Designing an antibody against LptE

Our target is the LPS-assembly lipoprotein LptE from Jeongeupia: MRYLLIVATLLLTACGFHLRGQGTGGAFAYTTATVTGGGGTASALREYLSVLPDVKLLDKPGKDTPQIDVISEGDNQKVLTVNSSGRVSEYRVYYTVAFRVRLGDGYLIDDGKVQLFRDYTYDENNPLGEDAEKAQLVEGMQRDASQNILRRIAAAARNADKLKANPPPPKLSPTEQMLKSLQ

We start from this antibody Fv, numbered sequentially along its heavy (H:) and light (L:) chains: VH: QVQLVQSGAEVKKPGSSVKVSCKASGGTFSKDYISWVRQAPGQGLEWMGGIEPADGITNYAQKFQGRVTITADESTSTAYMELSSLRSEDTAVYYCARERIVEDEFGSIFLDGMDIWGQGTTVTVSS VL: QSALTQPASVSASPGQSITISCTGTSSDIKFLFDYSWYQQHPGKAPKLLIFDVKKRASGVSHRFSGSKSGNTASLTISGLQAEDEADYYCASVANIWTWVFGTGTKVTVL

In silico complex, binder last:
Amino acid sequence: MRYLLIVATLLLTACGFHLRGQGTGGAFAYTTATVTGGGGTASALREYLSVLPDVKLLDKPGKDTPQIDVISEGDNQKVLTVNSSGRVSEYRVYYTVAFRVRLGDGYLIDDGKVQLFRDYTYDENNPLGEDAEKAQLVEGMQRDASQNILRRIAAAARNADKLKANPPPPKLSPTEQMLKSLQ
Amino acid sequence: QVQLVQSGAEVKKPGSSVKVSCKASGGTFSKDYISWVRQAPGQGLEWMGGIEPADGITNYAQKFQGRVTITADESTSTAYMELSSLRSEDTAVYYCARERIVEDEFGSIFLDGMDIWGQGTTVTVSS
Amino acid sequence: QSALTQPASVSASPGQSITISCTGTSSDIKFLFDYSWYQQHPGKAPKLLIFDVKKRASGVSHRFSGSKSGNTASLTISGLQAEDEADYYCASVANIWTWVFGTGTKVTVL
């Protein structure tokens, strides 16, 4: 299941479009990367990048190496639904990631965030089963967050290539920069 | 344009409760997050809690957990904040404010900050 | 107790630039991101200036800018004007969908 999601996402980033990193199968715009962070999203990023044949994970960044820093990550849970007897019947589990991506002397993404959620049905008569279900949801959100980060890196790389090919006029205000951002 | 109109000033005795309303107009209430923020005389802003009106999910600041109840009625586009066991230090202006719940192009969900504020409701707690 | 500390006051002459800091001071706050800044004139509701660290709210002057470094957000007001005399509050996400306000900064235009 997880590898099908990885393959599907990577194919979408490569379909009919290529940037730097020609020959990687179009999955990641760079040939090297670093990943820092101790959580499940950082682990998923390392796993995804390590299976790409043209990408090498480095300990120290080179000149053109994106540095993916997962600054913090974690989950939080809230009651979603209460049944007619006043007992919790559904929870919403949120997953939040703060990250940045450095490239050279600057930032490819300087203040990145991912916020996701999943709902699950709660059965108070099966607490061990519910703990396992929550753990699987959190792991799934960590993998989805890693794919979110990879898609954002690909989009940022495409924007950087467009700016080199067609340089903008003199500096824009922050508001004008936001309006110009490629989407 | 979205507007938030709050109920009028209240004078309450210690130990009682107060319920402040916040009616939204001119927007999509179900796609907003409604926060409650108070400000005691001469003091700063203090976030109390908030609600997602579509799902009824509430979040409370730890300080107010157990004394505050926030609700919303989608049919009237109205949020409510009830504060119980009132004390003199609960004398303040109580604001509601909305934030937009936004999904970005990559599927991440976030809030845009409190861009629309109610006019405030003064609650005075005195014996 | 607020986990975001601001200077109590800042003053400058018209035309000058000021910077207001907003620093996370508690290890109990798991996430400090989505910084926003609010301006409040006496007797008025707060007004959103900056959200998502550096995005300017609609209709807000380009003289206001936001930035962040580590757990410290900054609001810069360039070309200070008399109407900028107000209280300024930062806010950040303390936990998902939960907020904390900074201690507030009174700006005085000399």

Every structure and binding outcome here is a computed prediction, with no laboratory measurement behind it.

We begin with L:W97→Q, in CDR-L3, where the tryptophan rests against the target's Y94. The substitution strengthens predicted binding and becomes the reference, our best design so far. Glutamine only grazes Y94, so the contacts don't explain the gain, though evidently a large ring is dispensable here.

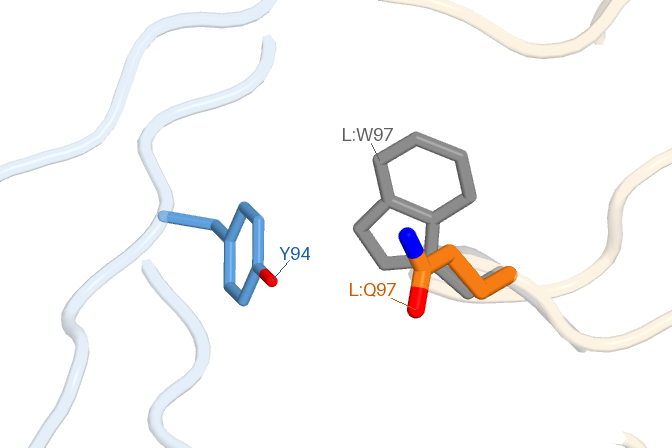
L:W97→Q beside the target's Y94, with the old binder overlaid on the new pose, the old side chain gray, the new one orange and target residues blue. Here and below, any dashes link polar atoms that lie close in one sampled model; some don't hold up in repeat predictions, and the text doesn't count them.

Next is L:D34→N, in CDR-L1, where the aspartate lies against the target's K113 and forms a salt bridge with it. Relative to the reference, predicted binding deteriorates. The complex cannot be modelled reliably, but asparagine keeps roughly the shape while dropping the charge, so the lost bridge is the likely cause.

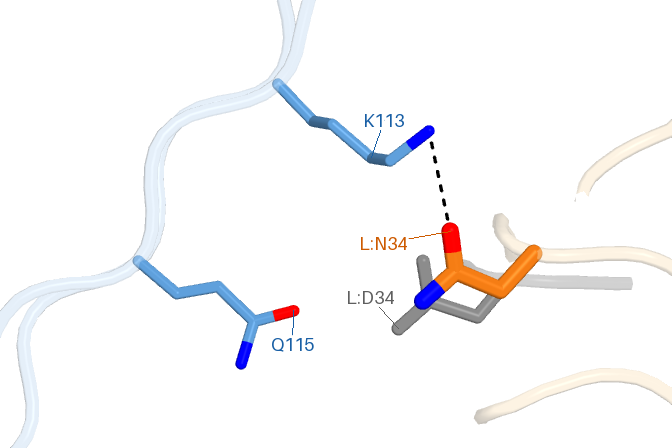
L:D34→N with the target's K113 and Q115.

Now take H:F106→D/L:F33→L. In CDR-H3, H:F106 lies over the target's helix at R151, R152 and A155, its backbone hydrogen-bonding to N148 and R151. In CDR-L1, L:F33 meets the target's T96 and K113. The computed outcome is a large loss, with no trustworthy pose. Removing both rings may cost too much buried surface, but we cannot divide the blame.

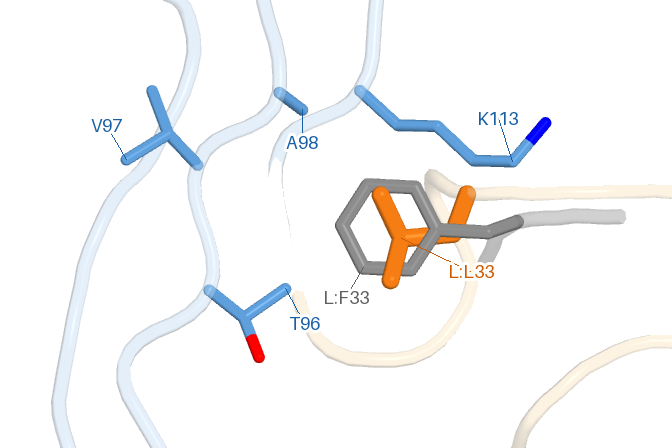
L:F33→L, overlaid on the earlier pose, with the target's T96, V97, A98 and K113.

H:F106→Y changes that same helix-facing phenylalanine on its own. Probably, it leaves the binder holding the target about as tightly, and the reference stands. Tyrosine keeps the backbone hydrogen bonds and the packing against R151 and R152, though not A155. The ring seems to do the work, with the hydroxyl adding little.

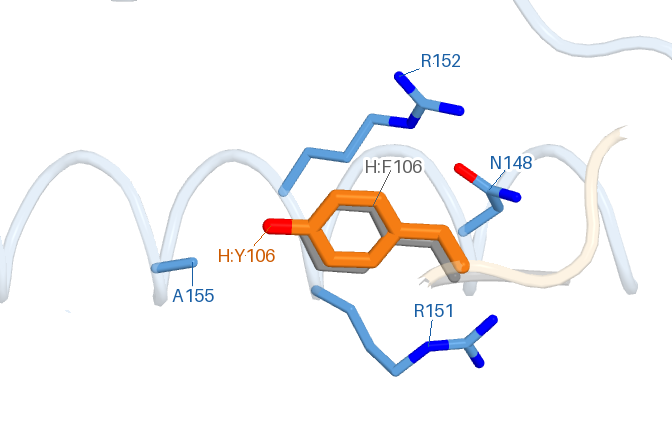
H:F106→Y with the target's N148, R151, R152 and A155.

Consider H:P53→V/L:Y35→W, in CDR-H2 and CDR-L1, where neither original residue touches the target consistently. Compared with the reference, this candidate shows a gain in predicted affinity, and we carry both substitutions forward. The new side chains make no lasting target contact either. They may help shape their loops, but neither can claim the credit alone.

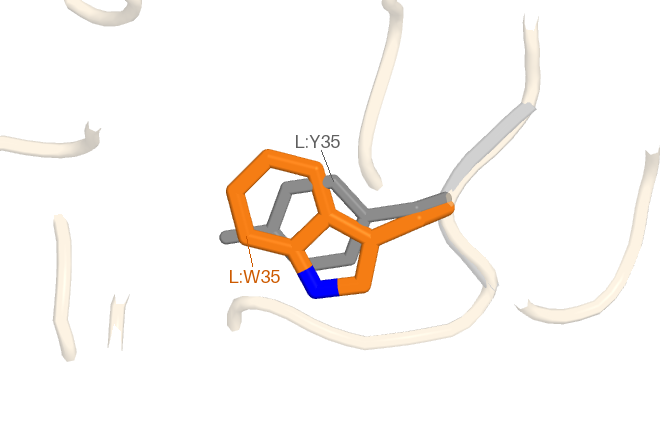
L:Y35→W, with the old binder overlaid on the new pose and no target residue near enough to draw.

On this background we revisit L:D34→N, the aspartate still paired with the target's K113. The substitution greatly weakens predicted binding. Asparagine hardly reaches the lysine, and the salt bridge is gone. Losing on both backgrounds argues that the negative charge itself matters.

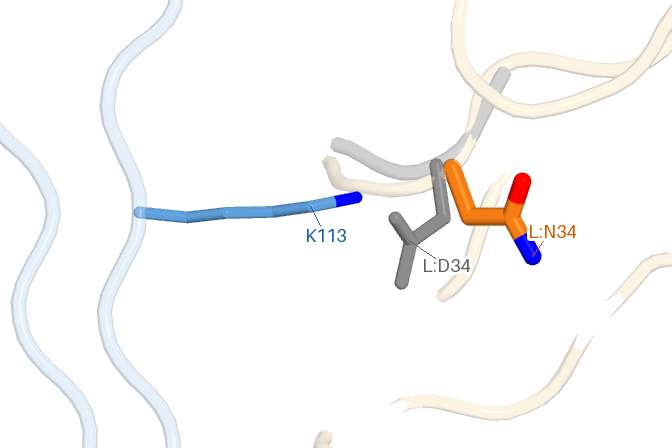
L:D34→N with the target's K113, the old binder overlaid on the new pose.

We turn to H:D55→E in CDR-H2, where the aspartate touches the target's L80 and forms a salt bridge with R92. Against the reference, predicted binding is essentially unchanged, so we keep aspartate. Glutamate preserves the bridge and leans on R92 instead of L80. Apparently an acid of either length will serve.

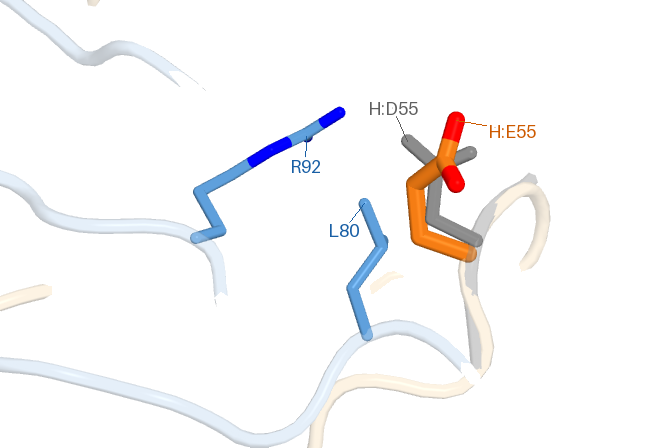
H:D55→E with the target's L80 and R92.

Next comes H:S108→L in CDR-H3. The serine hydrogen-bonds to the backbone of the target's Q115, in a strand, and to R152, in the helix. The predicted outcome is a large loss, and no dependable pose emerges. Leucine has no hydroxyl to offer, and its bulk may not fit between strand and helix.

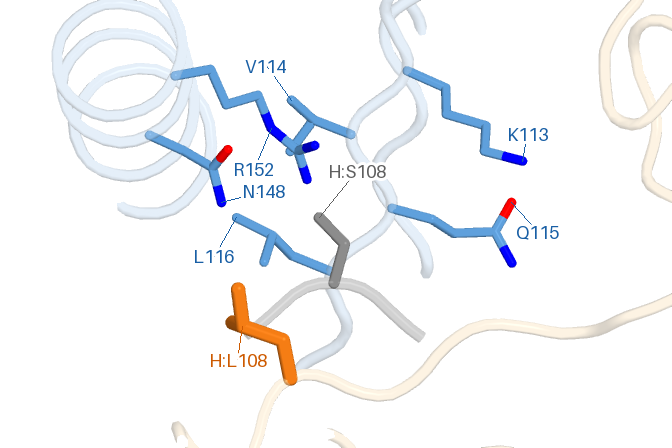
H:S108→L, overlaid on the earlier pose, with the target's K113, V114, Q115, L116, N148 and R152.

With H:F106→W we return to the phenylalanine covering the target's R151, R152 and A155. This probably leaves the binder holding the target less tightly. Tryptophan covers the same residues but loses the backbone hydrogen bond to R151. H:S108 gains contact with Q115 while losing its bond to R152, and H:I57 leaves K78. Since tyrosine is tolerated, the larger double ring may be nudging the loop out of place.

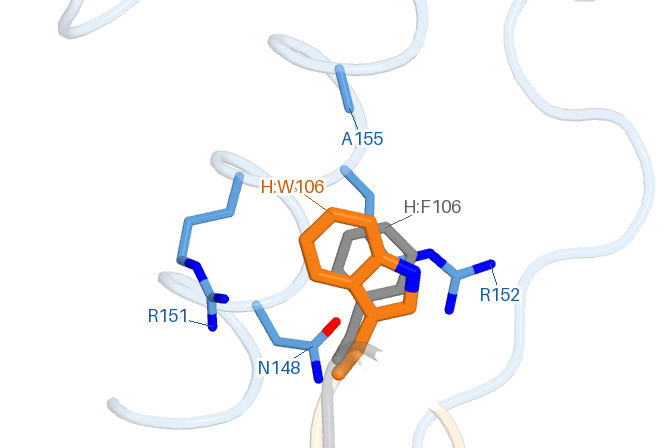
H:F106→W with the target's N148, R151, R152 and A155.

L:F31→P replaces a CDR-L1 ring spread across the target's S72, E73 and T96. This candidate shows a loss of predicted affinity against the reference. Proline touches I71 and A98 instead, while in CDR-H3, H:S108 loses its bond to R152, H:I109 a backbone bond to Q115, and H:F110 its contact with K113. A broad ring likely suits these strands better than a compact, rigid residue.

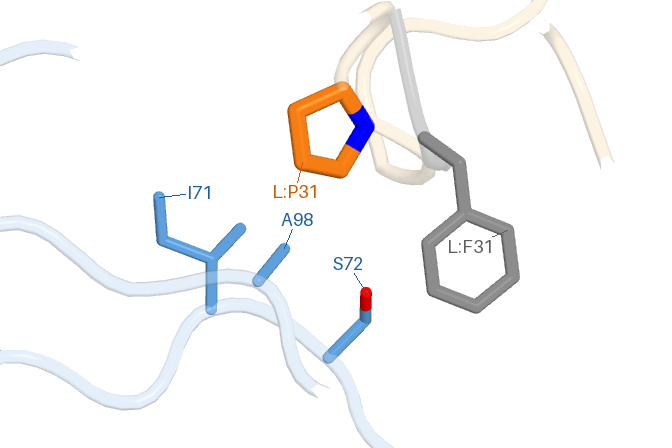
L:F31→P with the target's I71, S72 and A98, the old binder overlaid on the new pose.

Now consider H:N59→D/H:G107→Y. The asparagine, in CDR-H2, hydrogen-bonds to the target's K78, and the glycine, in CDR-H3, just brushes Q115 and L116. The pair sharply weakens predicted binding, leaving no reliable pose. An acid near lysine looks reasonable, so we might suspect tyrosine of crowding the loop, but neither substitution is tested alone.

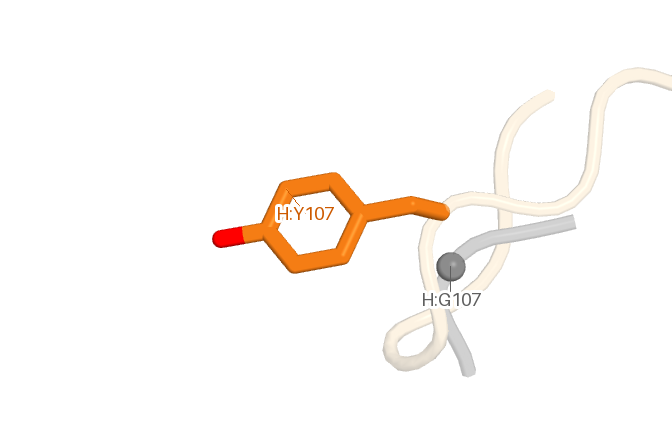
H:G107→Y, with no target residue near enough to draw.

In H:I57→L/L:I96→P, the CDR-H2 isoleucine contacts the target's K78, L80 and R92, and the CDR-L3 isoleucine contacts N76, Y94 and Q115. Predicted binding stays about level, and the reference stands. Leucine gives up L80, while proline keeps its predecessor's partners and adds a backbone hydrogen bond to K78. L:Q97 also gains a hydrogen bond to Y94. Small gains and losses may cancel.

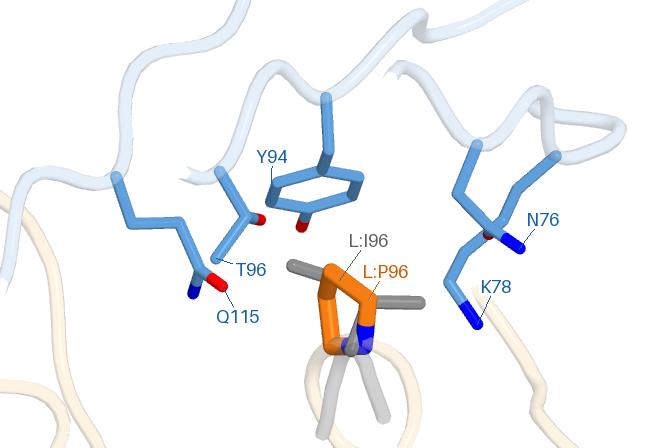
L:I96→P with the target's N76, K78, Y94, T96 and Q115.

H:F110→L/L:F31→G replaces the CDR-H3 ring against the target's K113 and the CDR-L1 ring over S72, E73 and T96. The computed result is a large loss. Leucine scarcely meets K113, and glycine makes no lasting contact. H:S108 picks up V114 but loses its bond to R152, and H:I109 loses a backbone bond to Q115. Stripping the ring from L:F31 plausibly contributes, given the proline result, though its share is unknown.

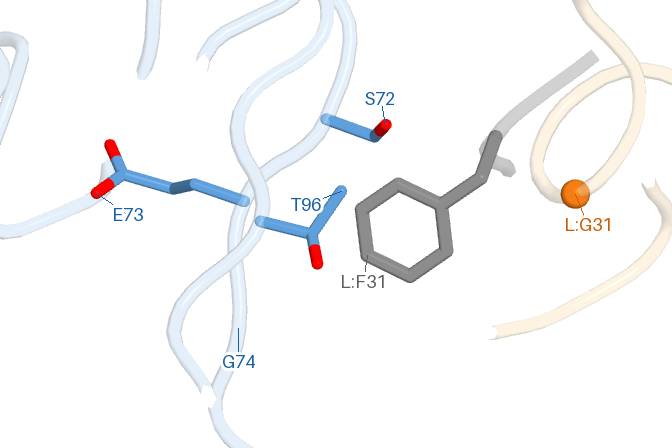
L:F31→G with the target's S72, E73, G74 and T96.

H:E99→D shortens an acid at the base of CDR-H3 that has no regular contact with the target. It probably leaves the binder holding the target more tightly, and becomes the reference. Aspartate also stays clear of the target, but H:S108 now nestles against V114, and H:I109 against Y94 and Q115. The loop may be seating differently. Notice that the H:S108 bond to R152, an H:I109 backbone bond to Q115 and the H:F110 contact with K113 disappear here too, so those losses alone cannot explain the earlier setbacks.

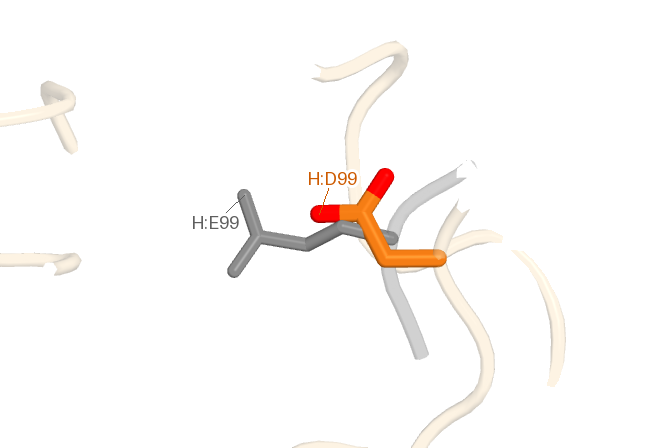
H:E99→D, with no target residue near enough to draw.

We move to L:F33→S, whose CDR-L1 ring now rests against the target's A98 and K113. Compared with the reference, the candidate loses predicted affinity. The pose shifts, bringing serine to F117 and D119, and H:F106 loses its backbone bonds to N148 and R151 and its contact with R152. The ring at L:F33 seems to help hold the whole antibody in position.

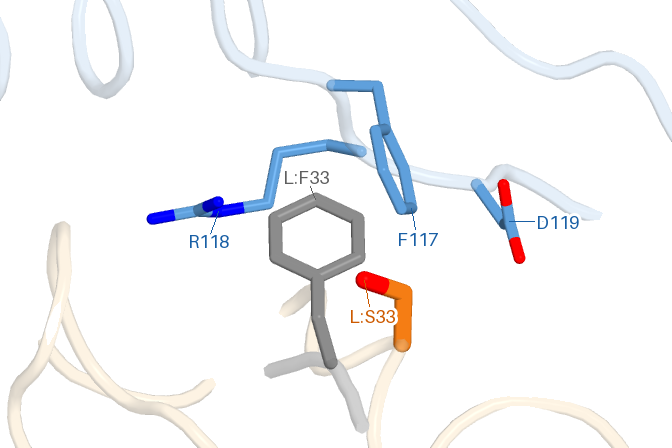
L:F33→S with the target's F117, R118 and D119, the old binder overlaid on the new pose.

The best design overall therefore carries H:P53→V/H:E99→D/L:Y35→W/L:W97→Q. It is predicted to bind far better than the starting antibody, with a confidently modelled interface.

Here is its sequence: VH: QVQLVQSGAEVKKPGSSVKVSCKASGGTFSKDYISWVRQAPGQGLEWMGGIEVADGITNYAQKFQGRVTITADESTSTAYMELSSLRSEDTAVYYCARDRIVEDEFGSIFLDGMDIWGQGTTVTVSS VL: QSALTQPASVSASPGQSITISCTGTSSDIKFLFDWSWYQQHPGKAPKLLIFDVKKRASGVSHRFSGSKSGNTASLTISGLQAEDEADYYCASVANIQTWVFGTGTKVTVL

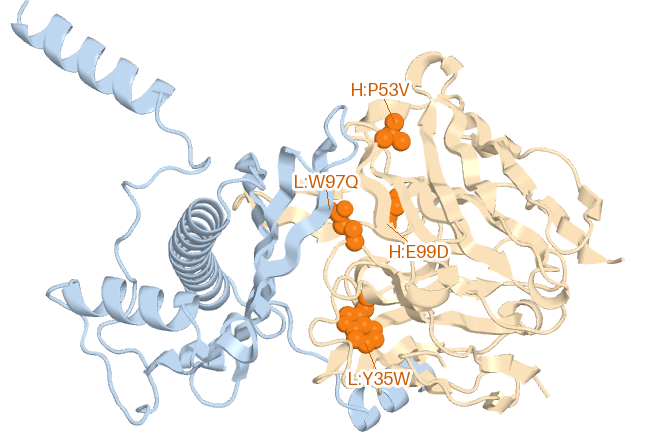
The whole final complex, with the target pale blue, the binder pale orange and the side chains that differ from the start as orange spheres.

So what does this target want? The predictions favor acids facing its basic residues: L:D34 against K113, and aspartate or glutamate at H:55 against R92. The modelled interface also pairs H:E52 with R92 and H:D104 with R152, though neither is varied here. They favor phenylalanine or tyrosine at H:106 over the helix, and phenylalanines at L:31 and L:33 across the strands. Small, polar H:S108 and hydrophobic H:I109 hold the strand around Q115, while H:I57 and L:I96 supply aliphatic packing that appears more forgiving.

They argue against neutralizing L:D34, shrinking the CDR-L1 rings, or putting leucine at H:108 or tryptophan at H:106. The predicted gains all come from residues that end up with little or no target contact, which favors keeping the anchors and tuning the loop positions around them.